Mutations in a nanobody designed against a Moraxella Fis-like protein

The target is a putative Fis-like DNA-binding protein from Moraxella.

Target sequence: MMTPTPPIQETTPLHDEVKKAVESYLMHLNGENTTSMYEIFLHEFEKPLLVAVMKHTRNNQSKAAQMLGLNRGTLRTKLKTHGLL

Starting nanobody (VHH), numbered sequentially along the chain: QVQLQESGGGLVQAGGSLRLSCAASGRTTSTEFMGWYRQAPGKEREFVATIGFFGSTNYADSVKGRFTISRDNAKNTVYLQMNSLKPEDTAVYYCAAGRYPPEGTPVYDLSNVAYWGQGTQVTVSS

Computed backbone of the complex, before any changes:
């Protein structure tokens, strides 16, 4: 006697979303030269990551740095860059 | 070179709404972020809201919950929806564009703005 398999909830893989964003940005450039793509995407990725981890640790910077694998000075510089203190 | 053209300013009663628009023309790589800043008489220019190419936003505490920034990349246009306006919001509003800084300062810091619009007056009467 077989039980029904529960429905599989499909999620979009993160790497596919990044690829889509990169391709969209390259199309938007329309042949312009760029020297800052790494910084643009790093900035856009970093902010939601930092927000989520800081919320999780209730603004405990030492614990957040440990979770992120960053030294505390590096974390503080990134928080300042994103206006998160 | 980038040129920024604001529109939508005017006179409005307290509690009212206005929508500002800013169209950018020229080099796309110089508009990695866009935003709005404002300057009241006798005060320094201050950050209001910014938005990145992919929709990452920042808001000044004084406007959070009342103002919404949005961006249409196909039109190279940024918008500021201003609701629940107060007399304290009276200022010249400037469209701004720039590139992401490498690190250490927030993207909305005035030092990161490379291009300014001419400004549009918003006056909120009581």
């Amino acid at each position: 006697m077989m039980t029904p398999t529960p429905p599989i909830q499909e999620t979009t893989p993160l790497h596919d979303e990044v690829k889509k964003a990169v391709e969209s940005y390259l199309m938007h450039l329309n042949g312009e030269n760029t020297t800052s793509m790494y910084e643009i995407f790093l900035h856009e990725f970093e902010k939601p990551l930092l927000v989520a981890v800081m919320k999780h640790t209730r603004n405990n910077q030492s614990k957040a740095a440990q979770m992120l694998g960053l030294n505390r000075g590096t974390l503080r510089t990134k928080l300042k860059t994103h206006g998160l203190l | 070179q980038v040129q920024l053209q604001e529109s939508g300013g005017g006179l409005v009663q307290a509690g009212g709404s206005l929508r500002l628009s800013c169209a950018a023309s020229g080099r796309t790589t110089s508009t990695e972020f866009m935003g709005w800043y404002r300057q009241a008489p006798g005060k320094e220019r201050e950050f209001v809201a910014t938005i990145g190419f992919f929709g990452s936003t920042n808001y000044a505490d004084s406007v959070k919950g009342r103002f919404t920034i949005s961006r249409d990349n196909a039109k190279n246009t940024v918008y500021l929806q201003m609701n629940s306006l107060k007399p304290e919001d009276t200022a010249v509003y400037y469209c701004a564009a720039g590139r992401y800084p490498p690190e250490g300062t927030p993207v909305y810091d005035l030092s990161n703005v490379a291009y300014w619009g001419q400004g549009t007056q918003v006056t909120v009467s009581s």

All structures and binding effects here are model predictions, and experiments might show something different.

The first trial makes Thr29Ser in the nanobody's CDR1. The threonine rests against target Thr34, and its backbone hydrogen-bonds to Glu32 in the same target loop. Predicted affinity is essentially unchanged, so the starting design remains the incumbent, the best design so far. Serine keeps the backbone bond and trades the Thr34 contact for another hydrogen bond to target Glu32, while nanobody Arg27 bonds to the backbone of target Asn33. These polar gains may offset the lost packing.

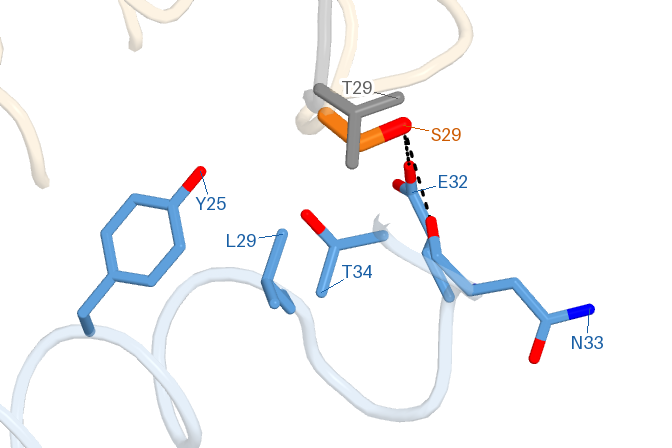
Thr29Ser is shown near target Glu32, Asn33 and Thr34, with the old side chain gray, the new one orange and target residues blue. In every panel, a dashed line is a polar contact in that particular model; the text follows the consensus of the predictions, so the two can differ.

Trial 2 introduces Thr105Gly in CDR3, where the threonine only grazes target Lys80 and Thr81. Predicted affinity decreases, and the mutation is dropped. Glycine retains a faint contact with Thr81, but nanobody Val107 loses its backbone hydrogen bond to that residue, and nanobody Tyr108 leaves target Gly83. A second glycine beside Gly104 may make this stretch of CDR3 too flexible to hold its neighbors in place.

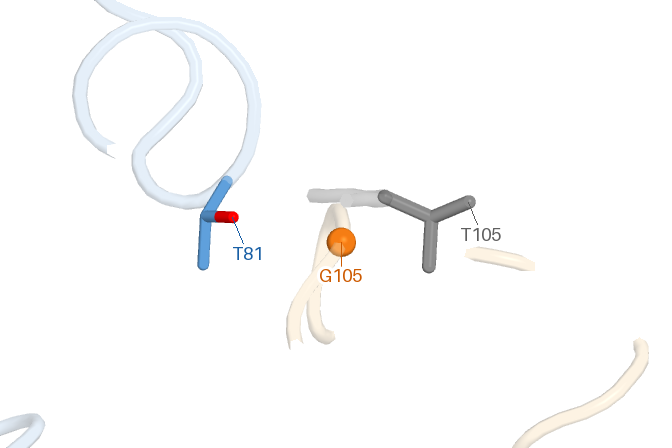
Thr105Gly is shown with target Thr81.

In trial 3, Phe53Ile replaces a CDR2 ring that lies against Tyr25 and His28 on a target helix. There is little change in predicted affinity, and the incumbent stands. Isoleucine covers the same residues, although the bond between nanobody Val107 and target Thr81 is lost. A branched hydrocarbon apparently serves this surface about as well as an aromatic ring.

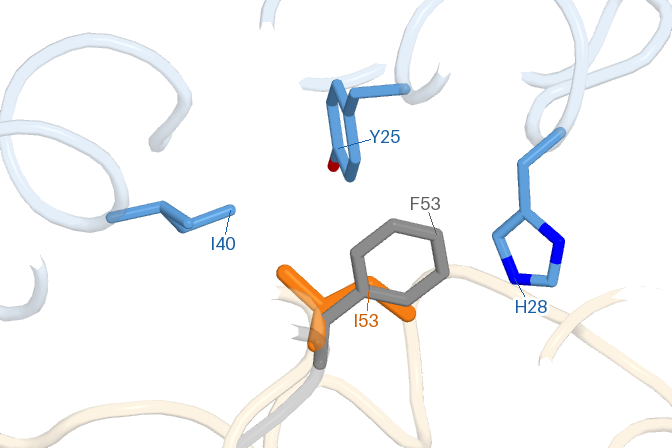
Phe53Ile is shown with target Tyr25, His28 and Ile40.

Trial 4, Phe53Tyr, adds a hydroxyl to the same ring beside target Tyr25 and His28. Predicted affinity holds level, so phenylalanine stays. Tyrosine keeps the Tyr25 contact, and both its backbone and that of nanobody Phe54 hydrogen-bond to target Glu44. Nanobody Thr29 settles against target Glu32, but target His28 loses its packing with nanobody residues 53 and 28. The gains and losses seem to balance.

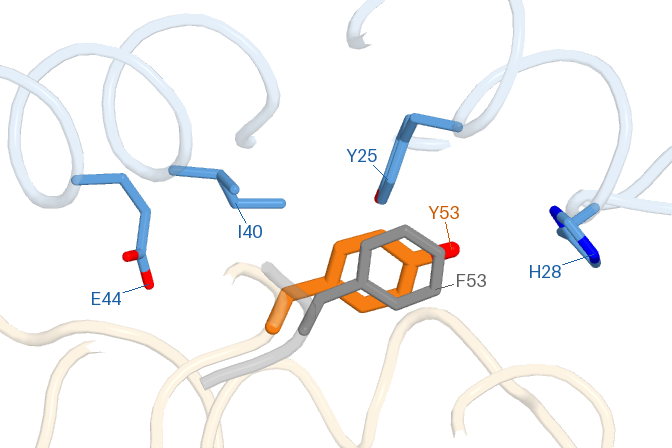
Phe53Tyr is shown with target Tyr25, His28, Ile40 and Glu44.

Trial 5 makes Thr105Ser at the CDR3 position that brushes target Lys80 and Thr81. The mutation leaves predicted affinity about where it was and is not kept. Serine stays in light contact with Thr81, and nanobody Val107 again loses its backbone bond. Losing that bond is therefore unlikely to explain the glycine result alone, and loop flexibility remains a plausible cause.

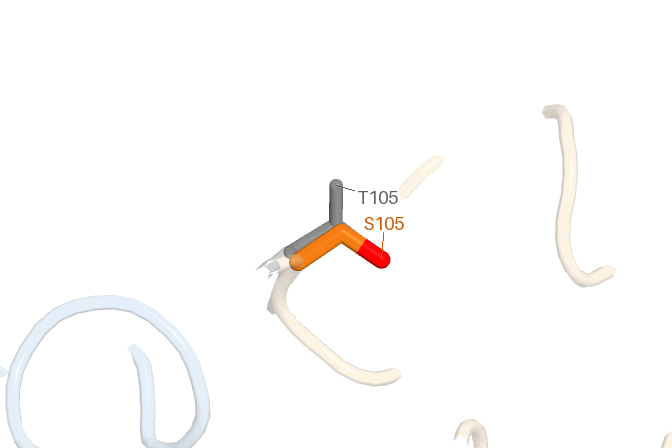
Thr105Ser is shown with no target residue close enough to draw.

In trial 6, Phe53Asn puts a small amide in place of the ring that meets target Tyr25 and His28. Predicted affinity decreases sharply, and the incumbent is retained. The variant cannot be placed reliably on the target, so its contacts are unknown. Since isoleucine and tyrosine are both tolerated, position 53 probably needs a sizable nonpolar surface, which asparagine lacks.

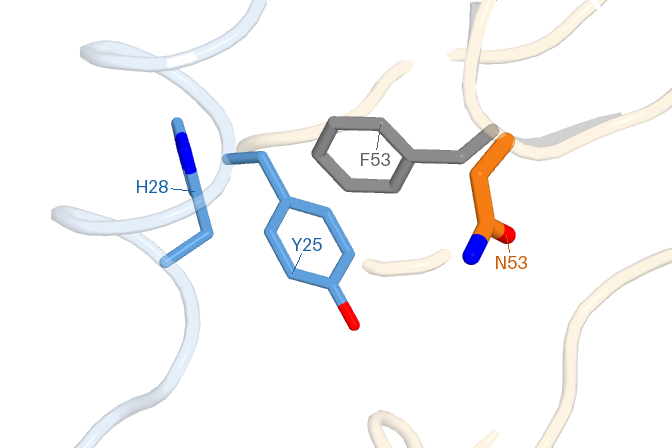
Phe53Asn is shown with target Tyr25 and His28.

Trial 7 tests Thr28Gln in CDR1. The threonine sits against target His28 and hydrogen-bonds to target Glu32 through both backbone and side chain. No clear shift in predicted affinity follows, and threonine is kept. Glutamine preserves the backbone bond and lies against both target residues, but its side chain bonds to His28 instead of Glu32, which looks like an even exchange.

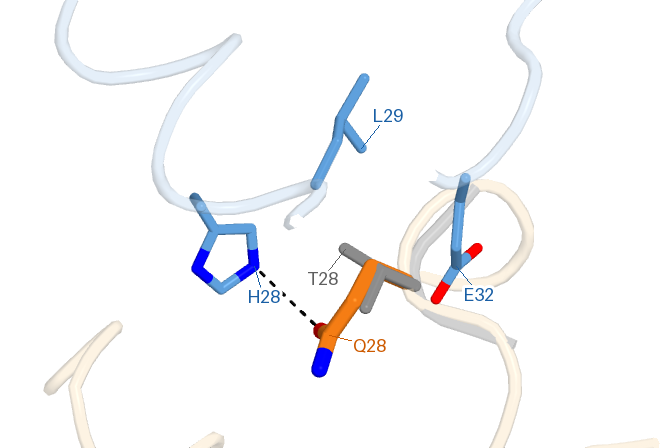
Thr28Gln is shown with target His28, Leu29 and Glu32.

Trial 8, Ser56Thr, adds a methyl group to a CDR2 residue in marginal contact with target Glu44 and Lys47. Predicted affinity increases, and this variant becomes the incumbent. Threonine fits against both helical residues and forms hydrogen bonds with the side chain and backbone of Glu44. The backbones of nanobody Phe54 and Gly55 also bond to Glu44, and nanobody Phe53 reaches target Ser24. The branched side chain probably adds packing while steadying the CDR2 turn in a shape that presents hydrogen-bond donors to the carboxylate.

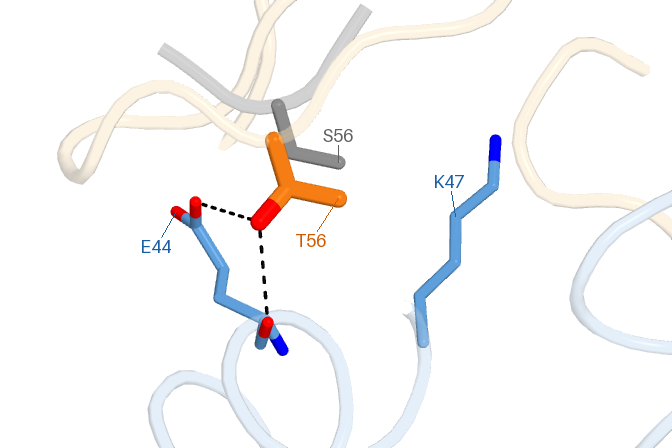
Ser56Thr is shown with target Glu44 and Lys47.

On this background, trial 9 introduces Leu110Glu in CDR3, where the leucine has no persistent contact with the target. Predicted affinity is much the same, and the mutation is set aside. Glutamate finds no lasting partner either, which probably explains why a new charge matters so little here.

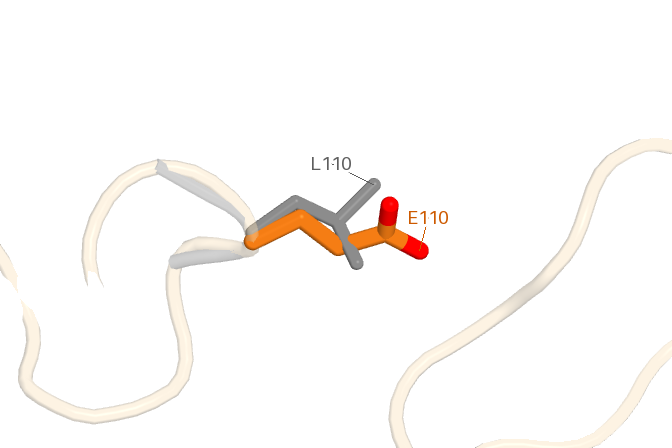
Leu110Glu is shown with no target residue near enough to include.

Trial 10 makes Glu103Pro in CDR3. The glutamate forms a salt bridge with target Lys78 but also lies near the negative charge of target Glu46. With predicted affinity about equal, the incumbent stays. Proline only skims target Thr77 and Thr81. Removing the charge takes away an attraction and a repulsion together, and these may roughly cancel.

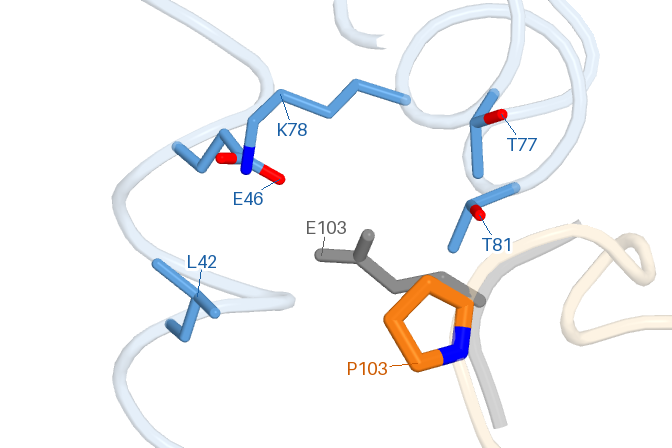
Glu103Pro is shown with target Glu46, Thr77, Lys78 and Thr81.

In trial 11, Glu103Gln neutralizes the same side chain near target Glu46 and Lys78 while preserving its size. Predicted affinity again shows no real change, and glutamate remains. Glutamine makes only glancing contacts, with target Glu39, Leu42, His43, Glu46, Thr77, Lys78 and Thr81. Both substitutions suggest that the charge offers little net benefit in these mixed surroundings.

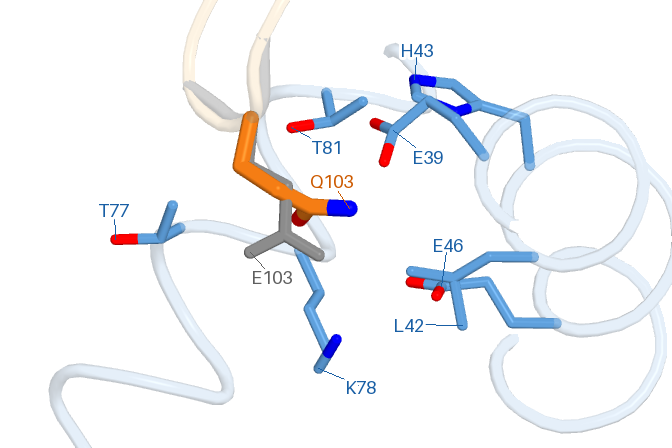
Glu103Gln is shown among target residues including His43, Glu46, Lys78 and Thr81.

Trial 12 repeats Thr105Ser, now with Thr56 in the nanobody, and the original threonine still lightly touches target Lys80 and Thr81. The effect on predicted affinity is negligible, so the incumbent is unchanged. Serine keeps both faint contacts, while the backbone bond from nanobody Val107 to Thr81 disappears once more. That bond and the methyl group at position 105 both appear dispensable.

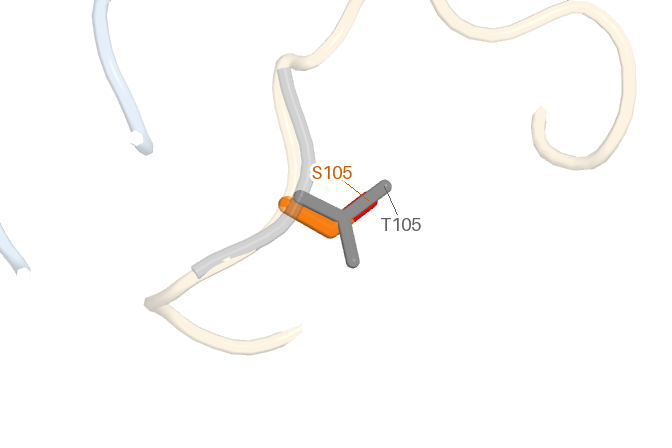
Thr105Ser is shown without target residues, as none is close enough to draw.

Trial 13, Thr29Val, swaps a hydroxyl for a methyl in CDR1. In the incumbent, the threonine lies against target Glu32 and Thr34 and bonds to Glu32 through backbone and side chain. Predicted affinity stays level, and valine is not adopted. It retains the backbone bond and the Thr34 contact, and the backbone of nanobody Asn73 gains a hydrogen bond to target His28. As serine and valine both suffice, the shared backbone bond may matter more than the choice of small side chain.

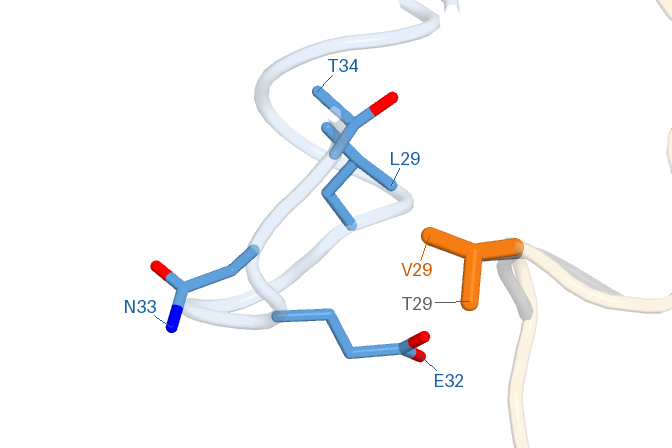
Thr29Val is shown with target Leu29, Glu32, Asn33 and Thr34.

In trial 14, Val107Asn alters the CDR3 residue whose backbone hydrogen-bonds to the backbone of target Thr81. The variant roughly matches the incumbent in predicted affinity and does not replace it. Asparagine makes the same bond, consistent with a main-chain interaction that depends little on the side chain.

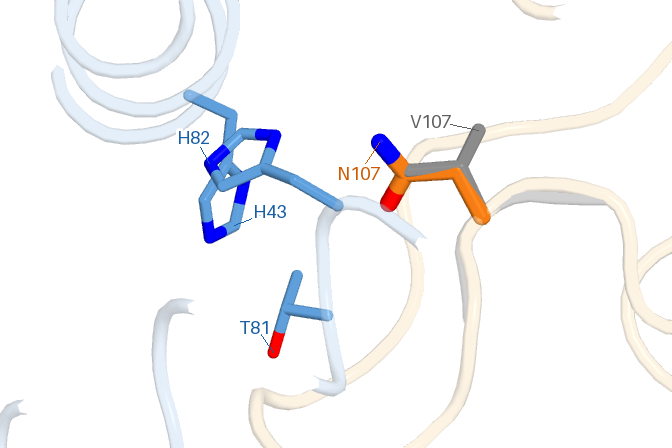
Val107Asn is shown with target His43, Thr81 and His82.

Trial 15 introduces Arg99His in CDR3, where the incumbent's arginine has only slight contact with target Ser36. Predicted affinity neither increases nor decreases appreciably, and arginine stays. Histidine has no stable target partner. Elsewhere, nanobody Thr28 loses its hold on target His28 and Glu32, while nanobody Thr29, Asn76 and Val107 gain contacts with target Leu29, His28 and Thr81, respectively. The interface seems to rearrange without net benefit.

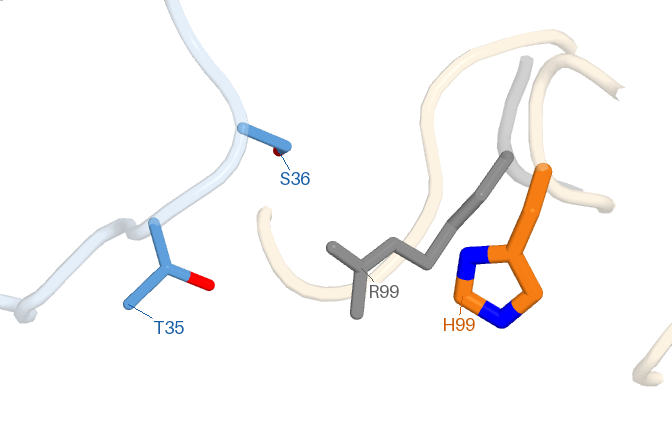
Arg99His is shown with target Thr35 and Ser36.

Trial 16 makes Asn112Leu at a CDR3 position with no sustained target contact. Predicted affinity increases, and the mutation joins Ser56Thr in a new incumbent. Leucine does not engage the target either. However, nanobody Glu32 moves from target Ser36 and Ile40 to lie against and hydrogen-bond with target Tyr25, nanobody Pro101 meets target His43, and nanobody Thr29 leaves target Thr34. An indirect effect on loop shape is possible, but the contacts do not establish the cause.

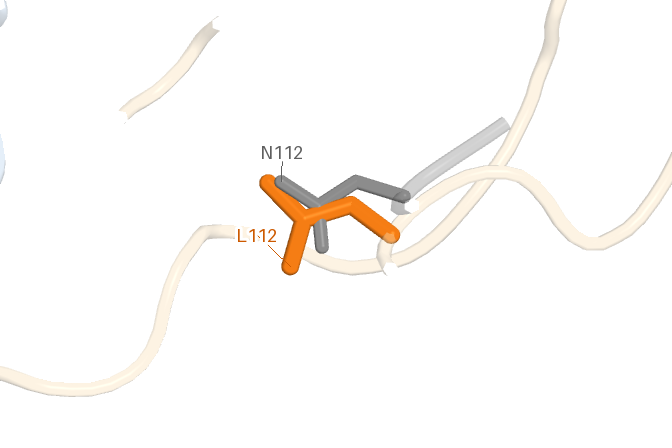
Asn112Leu is shown with no target residue within drawing range.

In trial 17, Asn58Trp places a large aromatic side chain in CDR2, where the asparagine touches and hydrogen-bonds to target Lys47. The result is an increase in predicted affinity, and tryptophan is carried forward. It gives up the bond to Lys47 but spreads across target His43, Lys47 and His82, hydrogen-bonding to His82. Nearby, nanobody Phe54 regains contact with target Ile40, and nanobody Gly55 and Thr56 renew interactions with target Glu44. The broad indole probably helps by spanning helical surfaces that asparagine is too small to cover.

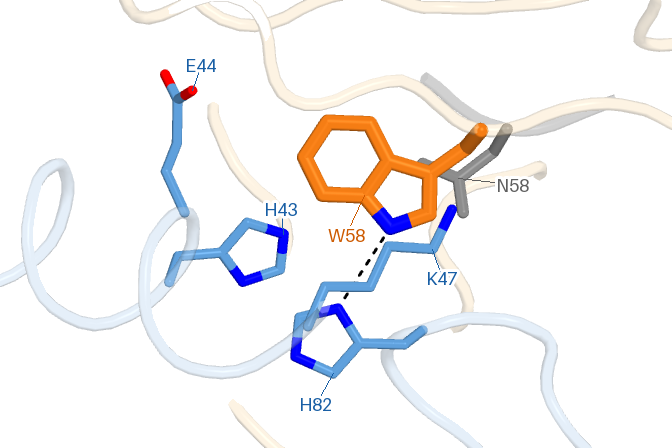
Asn58Trp is shown with target His43, Glu44, Lys47 and His82.

Trial 18 tests Thr57Ser at the adjacent CDR2 position, whose backbone hydrogen-bonds to target Lys47. Predicted affinity is effectively unaltered, and threonine is retained. Serine forms the same backbone bond, suggesting that the methyl group contributes little at this position.

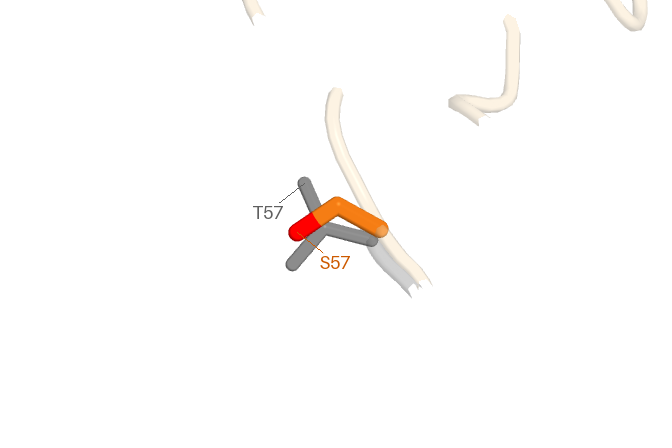
Thr57Ser is shown with no target residue close enough to be drawn.

The best design overall combines Ser56Thr, Asn58Trp and Asn112Leu. Its predicted affinity is far higher than that of the starting nanobody, and its interface is modelled with confidence.

Final sequence: QVQLQESGGGLVQAGGSLRLSCAASGRTTSTEFMGWYRQAPGKEREFVATIGFFGTTWYADSVKGRFTISRDNAKNTVYLQMNSLKPEDTAVYYCAAGRYPPEGTPVYDLSLVAYWGQGTQVTVSS

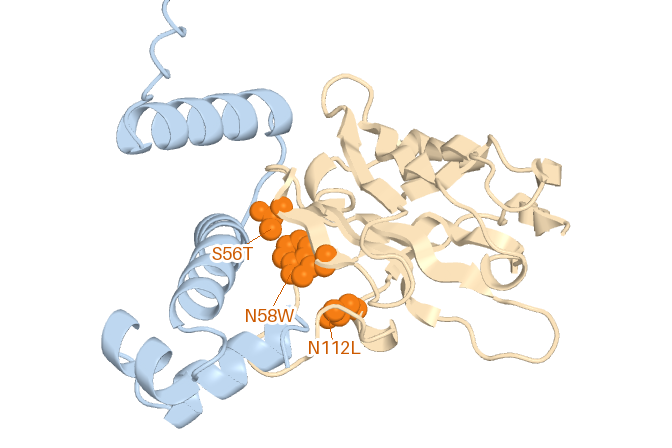
The whole final complex is shown with the target pale blue, the nanobody pale orange, and the mutated side chains Thr56, Trp58 and Leu112 as orange spheres.

Against this target, the predictions favor a binder whose CDR2 combines nonpolar packing with hydrogen bonds around target Glu44. Nanobody position 53 needs a bulky, largely hydrophobic side chain near target Tyr25 and His28, with phenylalanine, isoleucine and tyrosine performing alike. Threonine is preferred over serine at 56, and tryptophan over asparagine at 58, where it reaches target His43, Lys47 and His82. Nanobody Phe54 and Tyr100 supply aromatic packing around target Ile40 and Glu44, although no trial tests them. Away from the contact surface, leucine is favored over asparagine at 112 for reasons that remain uncertain.

The edges of the interface appear more permissive. Nanobody positions 28 and 29 hold target Glu32, position 57 holds target Lys47 and position 107 holds target Thr81, all through backbone bonds that survive the substitutions tried at those positions. Removing the charge at 103 or adding one at 110 brings no predicted gain. What the predictions advise against is glycine at 105, where threonine or serine serves, and above all a small polar residue such as asparagine at 53.